Designing an antibody Fv against the sulfur carrier protein ThiS

The binder covers a strand surface of ThiS from Gemmatimonadota, where hydrophobic side chains lie beside glutamates, and extends along the glycine-rich C-terminal tail. All structures and binding outcomes here come from computation, and none has been measured.

Target sequence: MSGDKAQDPGTGVEERGDGTGDGDGNEVLLRVNGQDRRIPAGTTVAGLLASLELVPGMVVVERNREIVDRSRYVEVELEPGDVLELVHFVGGG

Starting Fv: VH: DVQLQQSGAELVRPGASVKLSCKASGYTSAILIMHWVKQTPVHGLEWIGAILVALDLTAYSQKFKGKATKTADKSSSTAYMELRSLTSEDSAVYYCTIPRPSTNYLAYWGQGTLVTVSS VL: DIVMTQSPKSMSMSVGERVTLSCKASENIGNKLSWYQQKPEQSPKLLIYGASNRYTGVPDRFTGSGSATDFTLTLSSVQAEDLADYYCGQGDQSTATFGAGTKLELK

Binder residues are marked HC (heavy chain) or LC (light chain) and numbered sequentially along each chain; unmarked residues belong to ThiS. Initially, HC Ile31 lies against Val60, Glu62, Ile67 and Val87, while HC Ile33, HC Leu52, HC Leu57 and LC Ser94 gather around Phe89. Each design is built on the baseline, the best so far, and compared with it.

1. Replacing HC isoleucine 51 with tyrosine leaves predicted affinity about the same. Either side chain only grazes Phe89, so the ring seems to have little to work with. LC Gln93 gains a hydrogen bond to the His88 backbone, but the baseline stays.

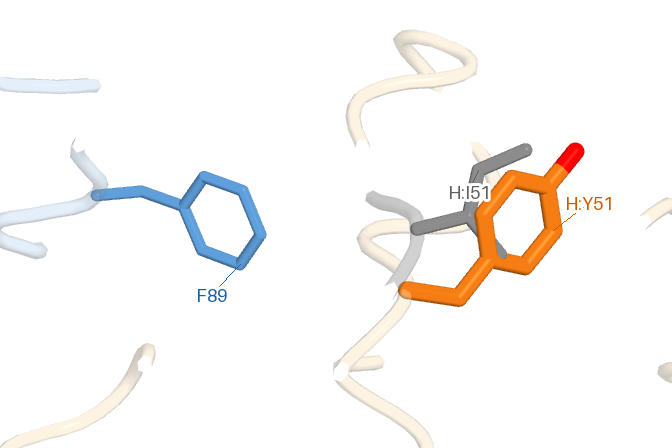
HC isoleucine 51 to tyrosine near Phe89, with the old side chain gray, the new one orange and target residues blue. Here and below, any dashes link polar atoms that lie close in one sampled model; a bond that most other predictions lack is treated as absent in the text.

2. With HC isoleucine 31 to proline, HC isoleucine 33 to leucine and LC serine 94 to glycine, predicted affinity is far lower. The complex cannot be modelled reliably, so the new contacts are unknown. All three original residues contribute to the interface, and disturbing the hydrophobic patch and the Phe89 contacts together may be too much.

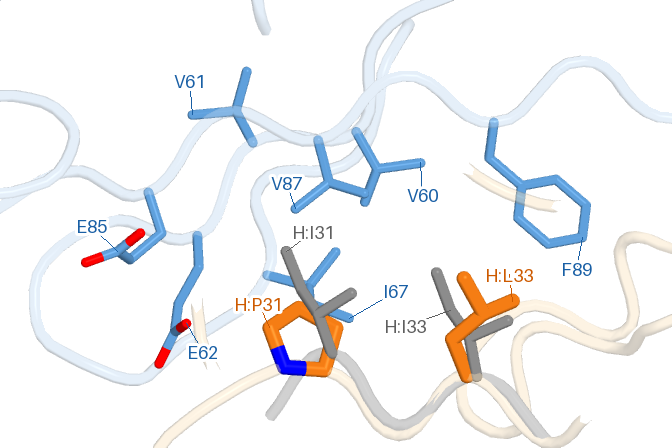
HC isoleucine 31 to proline and HC isoleucine 33 to leucine, overlaid on the earlier pose near Val60, Val87 and Phe89.

3. HC serine 29 to proline, HC isoleucine 31 to histidine and HC isoleucine 33 to valine also give much lower predicted affinity, with no dependable binding geometry. Proline lacks the hydroxyl that can bond to Glu62, histidine is more polar than isoleucine, and valine has less reach toward Phe89. Any of these could be responsible.

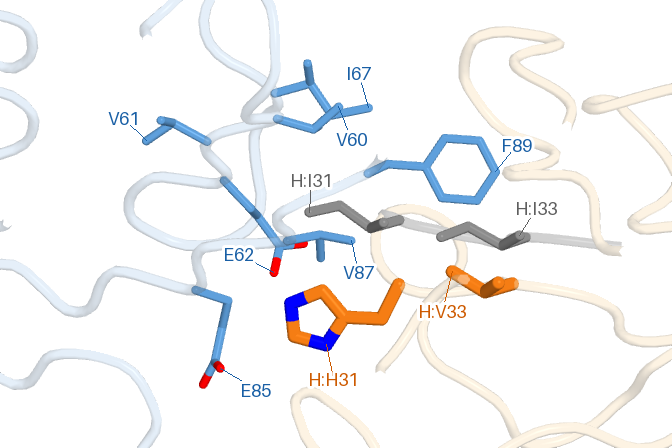
HC isoleucine 31 to histidine and HC isoleucine 33 to valine near Val60, Glu62 and Phe89.

4. Predicted affinity is higher with HC proline 101 to leucine and LC arginine 54 to tyrosine. The leucine reaches Val87, where proline had no lasting contact, while LC position 54 stays off the target. The binder shifts, gaining contacts with His88, Phe89 and Val90 but losing hydrogen bonds to Glu62 and Gly92. Added hydrophobic contact plausibly helps, though neither replacement is tested alone. Both enter the baseline.

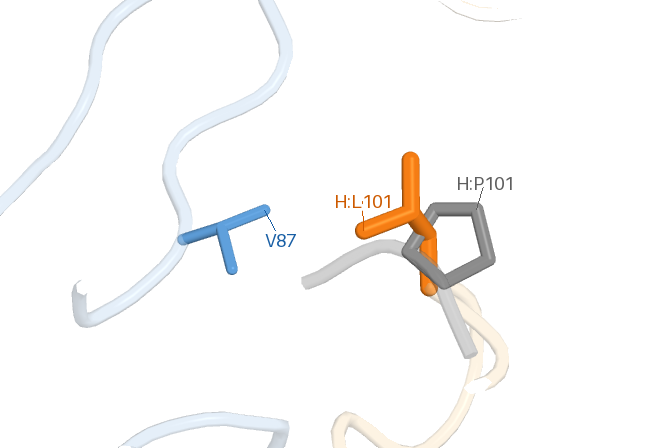
HC proline 101 to leucine beside Val87, with the old binder overlaid on the new pose.

5. LC alanine 96 to valine, on its own, yields higher predicted affinity and is kept. Alanine brushes Val90 and valine makes no sustained contact, so the benefit is probably indirect. The binder moves again: HC Ser29 regains Glu62, HC Leu55 regains Val60 and HC Leu101 meets Glu85, while the previous design's added contacts with His88, Phe89 and Val90 go.

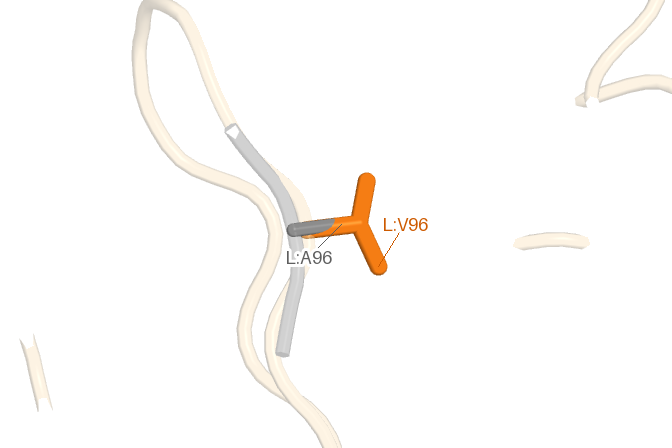
LC alanine 96 to valine, with no target residue close enough to draw.

6. Combining HC alanine 30 to valine, HC alanine 54 to tyrosine and HC leucine 55 to glycine makes little difference to predicted affinity. In a shifted pose, the valine adds Arg65 and Glu66 to its neighbors, the tyrosine merely skims Ile67, and glycine gives up Val60 and Ile67. Hydrogen bonding to Glu62 is lost, and HC Asp56 approaches the like-charged Asp69. Gains and losses may cancel, and the baseline stands.

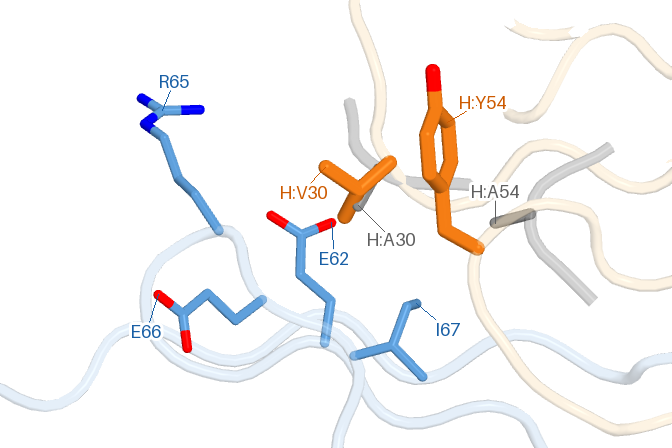
HC alanine 30 to valine and HC alanine 54 to tyrosine near Glu62, Arg65, Glu66 and Ile67.

7. For HC serine 29 to glycine, HC leucine 101 to phenylalanine and HC serine 102 to valine, predicted affinity is lower. Both serines lose hydrogen bonds, to Glu62 and Glu85 respectively, and the phenylalanine does not keep leucine's contact with Glu85. The valine rests against Asn33, Glu85 and Val87 but cannot donate a side-chain hydrogen bond. The combined losses may outweigh a new bond from the HC Ile31 backbone to Glu62.

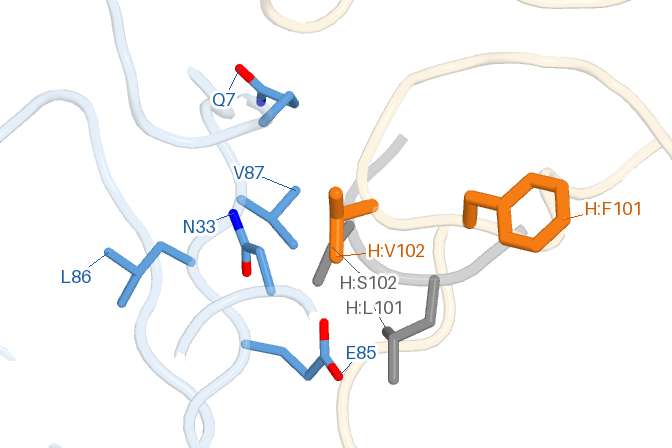
HC serine 102 to valine and HC leucine 101 to phenylalanine near Asn33, Glu85 and Val87.

8. The single replacement HC leucine 52 to methionine results in lower predicted affinity. Both residues touch Val60 and Phe89, and HC Ala50 even gains contact with Phe89, so the contacts do not explain the drop. Branched leucine may fit this spot better than flexible methionine.

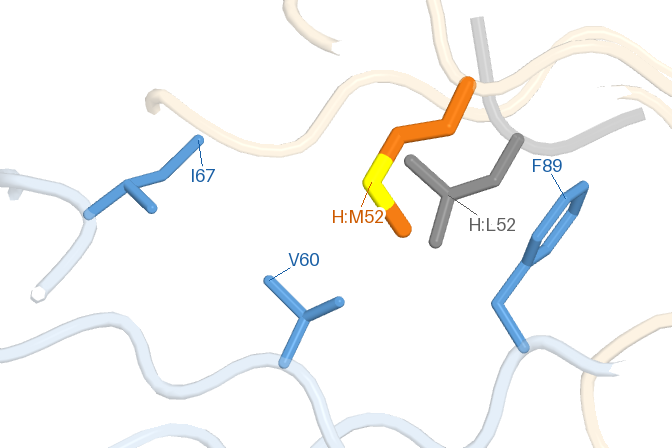
HC leucine 52 to methionine near Val60, Ile67 and Phe89.

9. HC isoleucine 31 to leucine, HC leucine 101 to methionine and LC serine 94 to isoleucine leave predicted affinity lower. The leucine keeps the old partners and adds Glu85, the methionine still meets Glu85, and the new isoleucine reaches Phe89 where serine only brushed Val90. Broader contact need not mean better fit, and the cause is unclear.

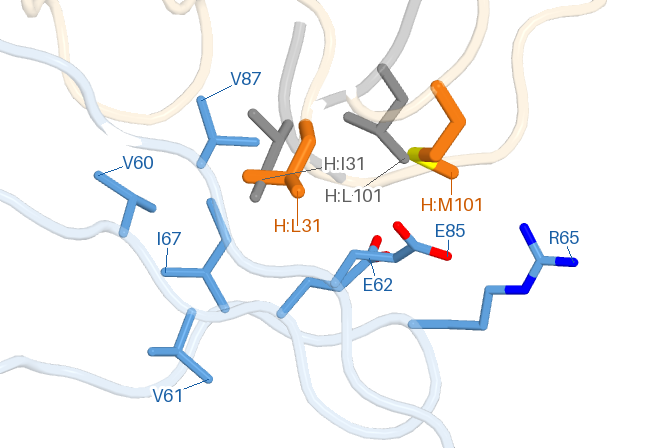
HC isoleucine 31 to leucine and HC leucine 101 to methionine near Val60, Glu62, Glu85 and Val87.

10. HC leucine 57 to valine, HC threonine 58 to leucine and LC glutamine 93 to glycine produce higher predicted affinity and become the baseline. Their own contacts hardly change: HC Val57 still meets Phe89, HC Leu58 keeps the backbone pairing with Gly92, and LC Gly93 remains at the fringe of His88. HC Ala59 gains Phe89 as HC Leu55 loses Val60, which may reflect better seating toward the tail.

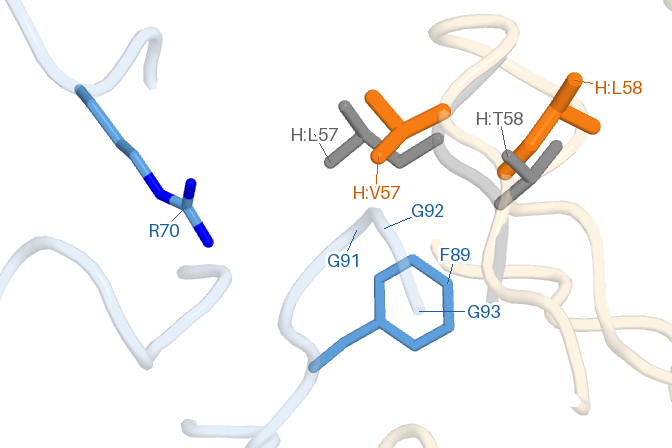
HC threonine 58 to leucine and HC leucine 57 to valine along Phe89, Gly91, Gly92 and Gly93.

11. Predicted affinity is far lower after HC isoleucine 31 to methionine and HC serine 102 to histidine, and the binder's placement becomes uncertain. The serine has no persistent contact in this baseline, whereas the isoleucine sits amid Val60, Glu62, Ile67 and Val87. That casts suspicion on methionine, although a bulky histidine could also crowd the interface.

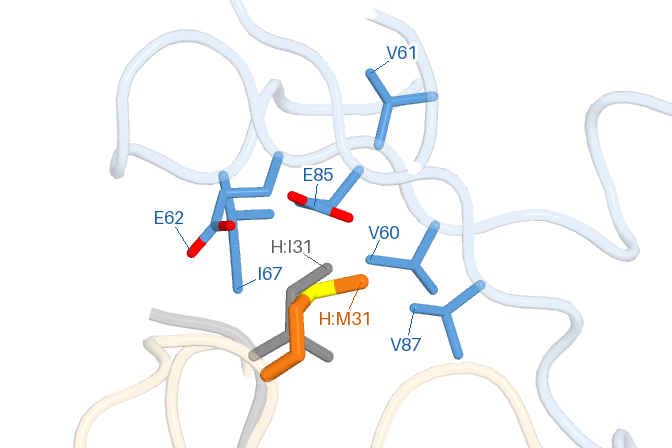
HC isoleucine 31 to methionine near Val60, Glu62, Ile67 and Val87.

12. With HC valine 57 to leucine, HC serine 102 to proline and HC asparagine 104 to threonine, predicted affinity is essentially unchanged. Leucine meets Phe89 as valine does, proline picks up Asn33, and threonine loses asparagine's hydrogen bond to the His88 backbone. HC Thr28 gains a backbone bond to Arg65 while LC Ser94 loses its bond to Val90. The trade looks even, and nothing is carried forward.

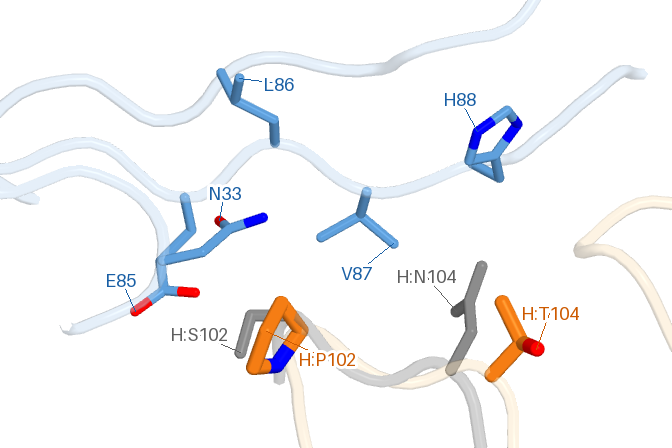
HC serine 102 to proline and HC asparagine 104 to threonine near Asn33, Glu85 and His88.

13. HC leucine 52 to tyrosine with LC serine 94 to phenylalanine gives sharply lower predicted affinity and no trustworthy model of the complex. Both original residues flank Phe89, where two added rings may not fit. Phenylalanine also removes the hydroxyl that bonds to the Val90 backbone.

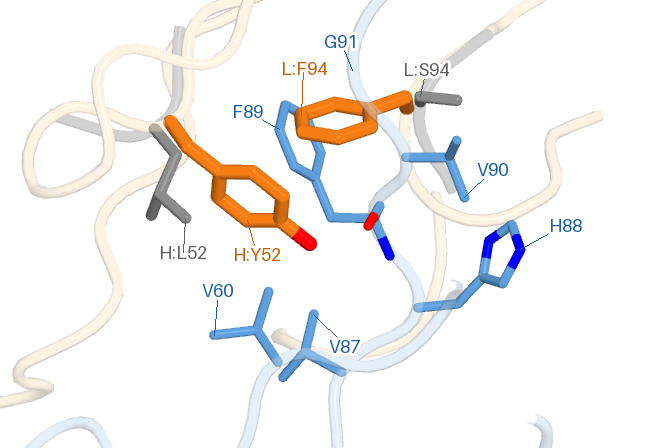
LC serine 94 to phenylalanine and HC leucine 52 to tyrosine, overlaid on the earlier pose near Val60, Phe89 and Val90.

14. HC arginine 100 to leucine, LC threonine 95 to leucine and LC valine 96 to histidine lead to higher predicted affinity, and all enter the baseline. None holds a contact with ThiS before or after. HC Ile31 adds Glu85 and LC Asp92 settles against His88, while LC Ser94 leaves Phe89. The replacements may adjust how the loops are supported, but their separate roles are unknown.

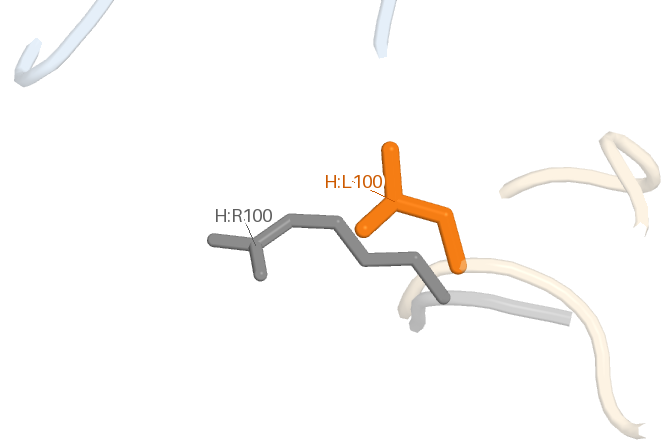
HC arginine 100 to leucine, with no target residue close enough to draw.

15. Changing LC asparagine 31 to phenylalanine, LC glycine 50 to arginine and LC asparagine 53 to serine makes predicted affinity lower. The new residues do not engage ThiS, and a faint contact from LC Asn53 to Gln7 disappears. The pose shifts, and both HC Ile31 and HC Ser102 lose Glu85, suggesting that peripheral changes can unsettle the main interface.

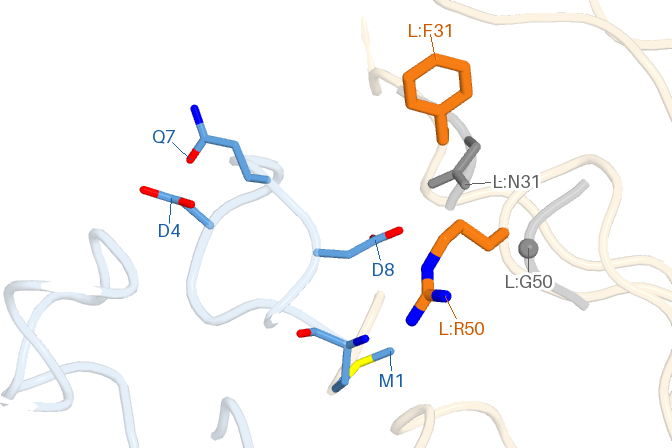
LC asparagine 31 to phenylalanine and LC glycine 50 to arginine near Met1, Asp4, Gln7 and Asp8.

16. HC leucine 52 to tyrosine, HC serine 102 to asparagine and HC tyrosine 105 to glutamate give far lower predicted affinity, without a reliable pose. In the baseline, the leucine touches Val60 and Phe89, the serine hydrogen-bonds to Asn33 and Glu85, and the tyrosine grazes Gln7. Tyrosine at HC position 52 is shared with design 13, making it a suspect, though it is never tested alone.

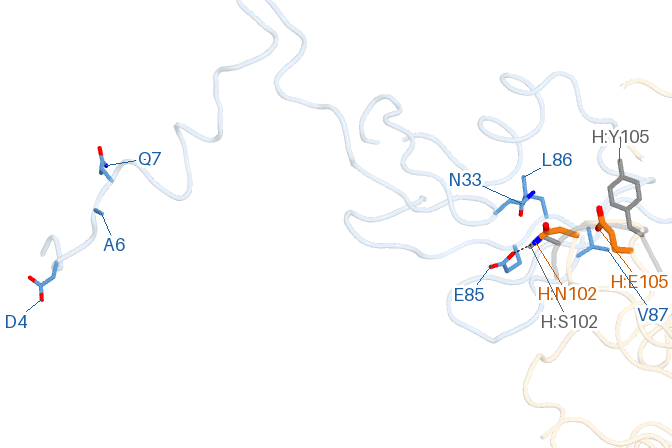
HC serine 102 to asparagine and HC tyrosine 105 to glutamate near Gln7, Asn33 and Glu85.

The best overall is design 14, which accumulates the replacements from designs 4, 5, 10 and 14. Its predicted affinity is far higher than that of the starting Fv, and its interface is modelled with confidence.

Final Fv: VH: DVQLQQSGAELVRPGASVKLSCKASGYTSAILIMHWVKQTPVHGLEWIGAILVALDVLAYSQKFKGKATKTADKSSSTAYMELRSLTSEDSAVYYCTIPLLSTNYLAYWGQGTLVTVSS VL: DIVMTQSPKSMSMSVGERVTLSCKASENIGNKLSWYQQKPEQSPKLLIYGASNYYTGVPDRFTGSGSATDFTLTLSSVQAEDLADYYCGQGDGSLHTFGAGTKLELK

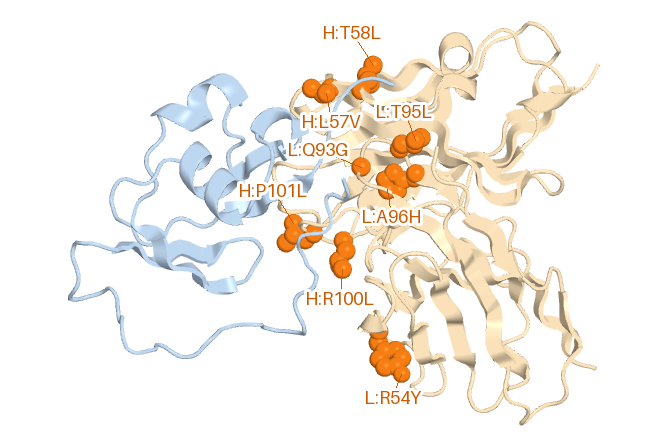
The final complex, with ThiS pale blue, the binder pale orange and side chains that differ from the start as orange spheres.

On this target, the predictions favor branched aliphatic side chains over Val60, Ile67, Val87 and Phe89, above all HC Ile31 and HC Leu52, supported by HC Ile33, valine or leucine at HC position 57, and HC Leu101 beside Glu85. Around that core, they favor small hydrogen-bond donors: HC Ser29 for Glu62, HC Ser102 for Asn33 and Glu85, and LC Ser94 for the Val90 backbone, although some designs shed such bonds at no net cost. The tail is held largely through its backbone, with HC Asn104 bonding to His88 and the main chain of HC Leu58 and HC Tyr60 pairing with Gly92.

The predictions argue against methionine at HC position 52. Less directly, since these replacements come in groups, they disfavor changing HC Ile31, crowding Phe89 with aromatic rings, or adding bulk at LC positions 31 and 50. They favor keeping the hydrophobic core intact while varying nearby supporting positions, such as LC position 96, that need not touch ThiS at all.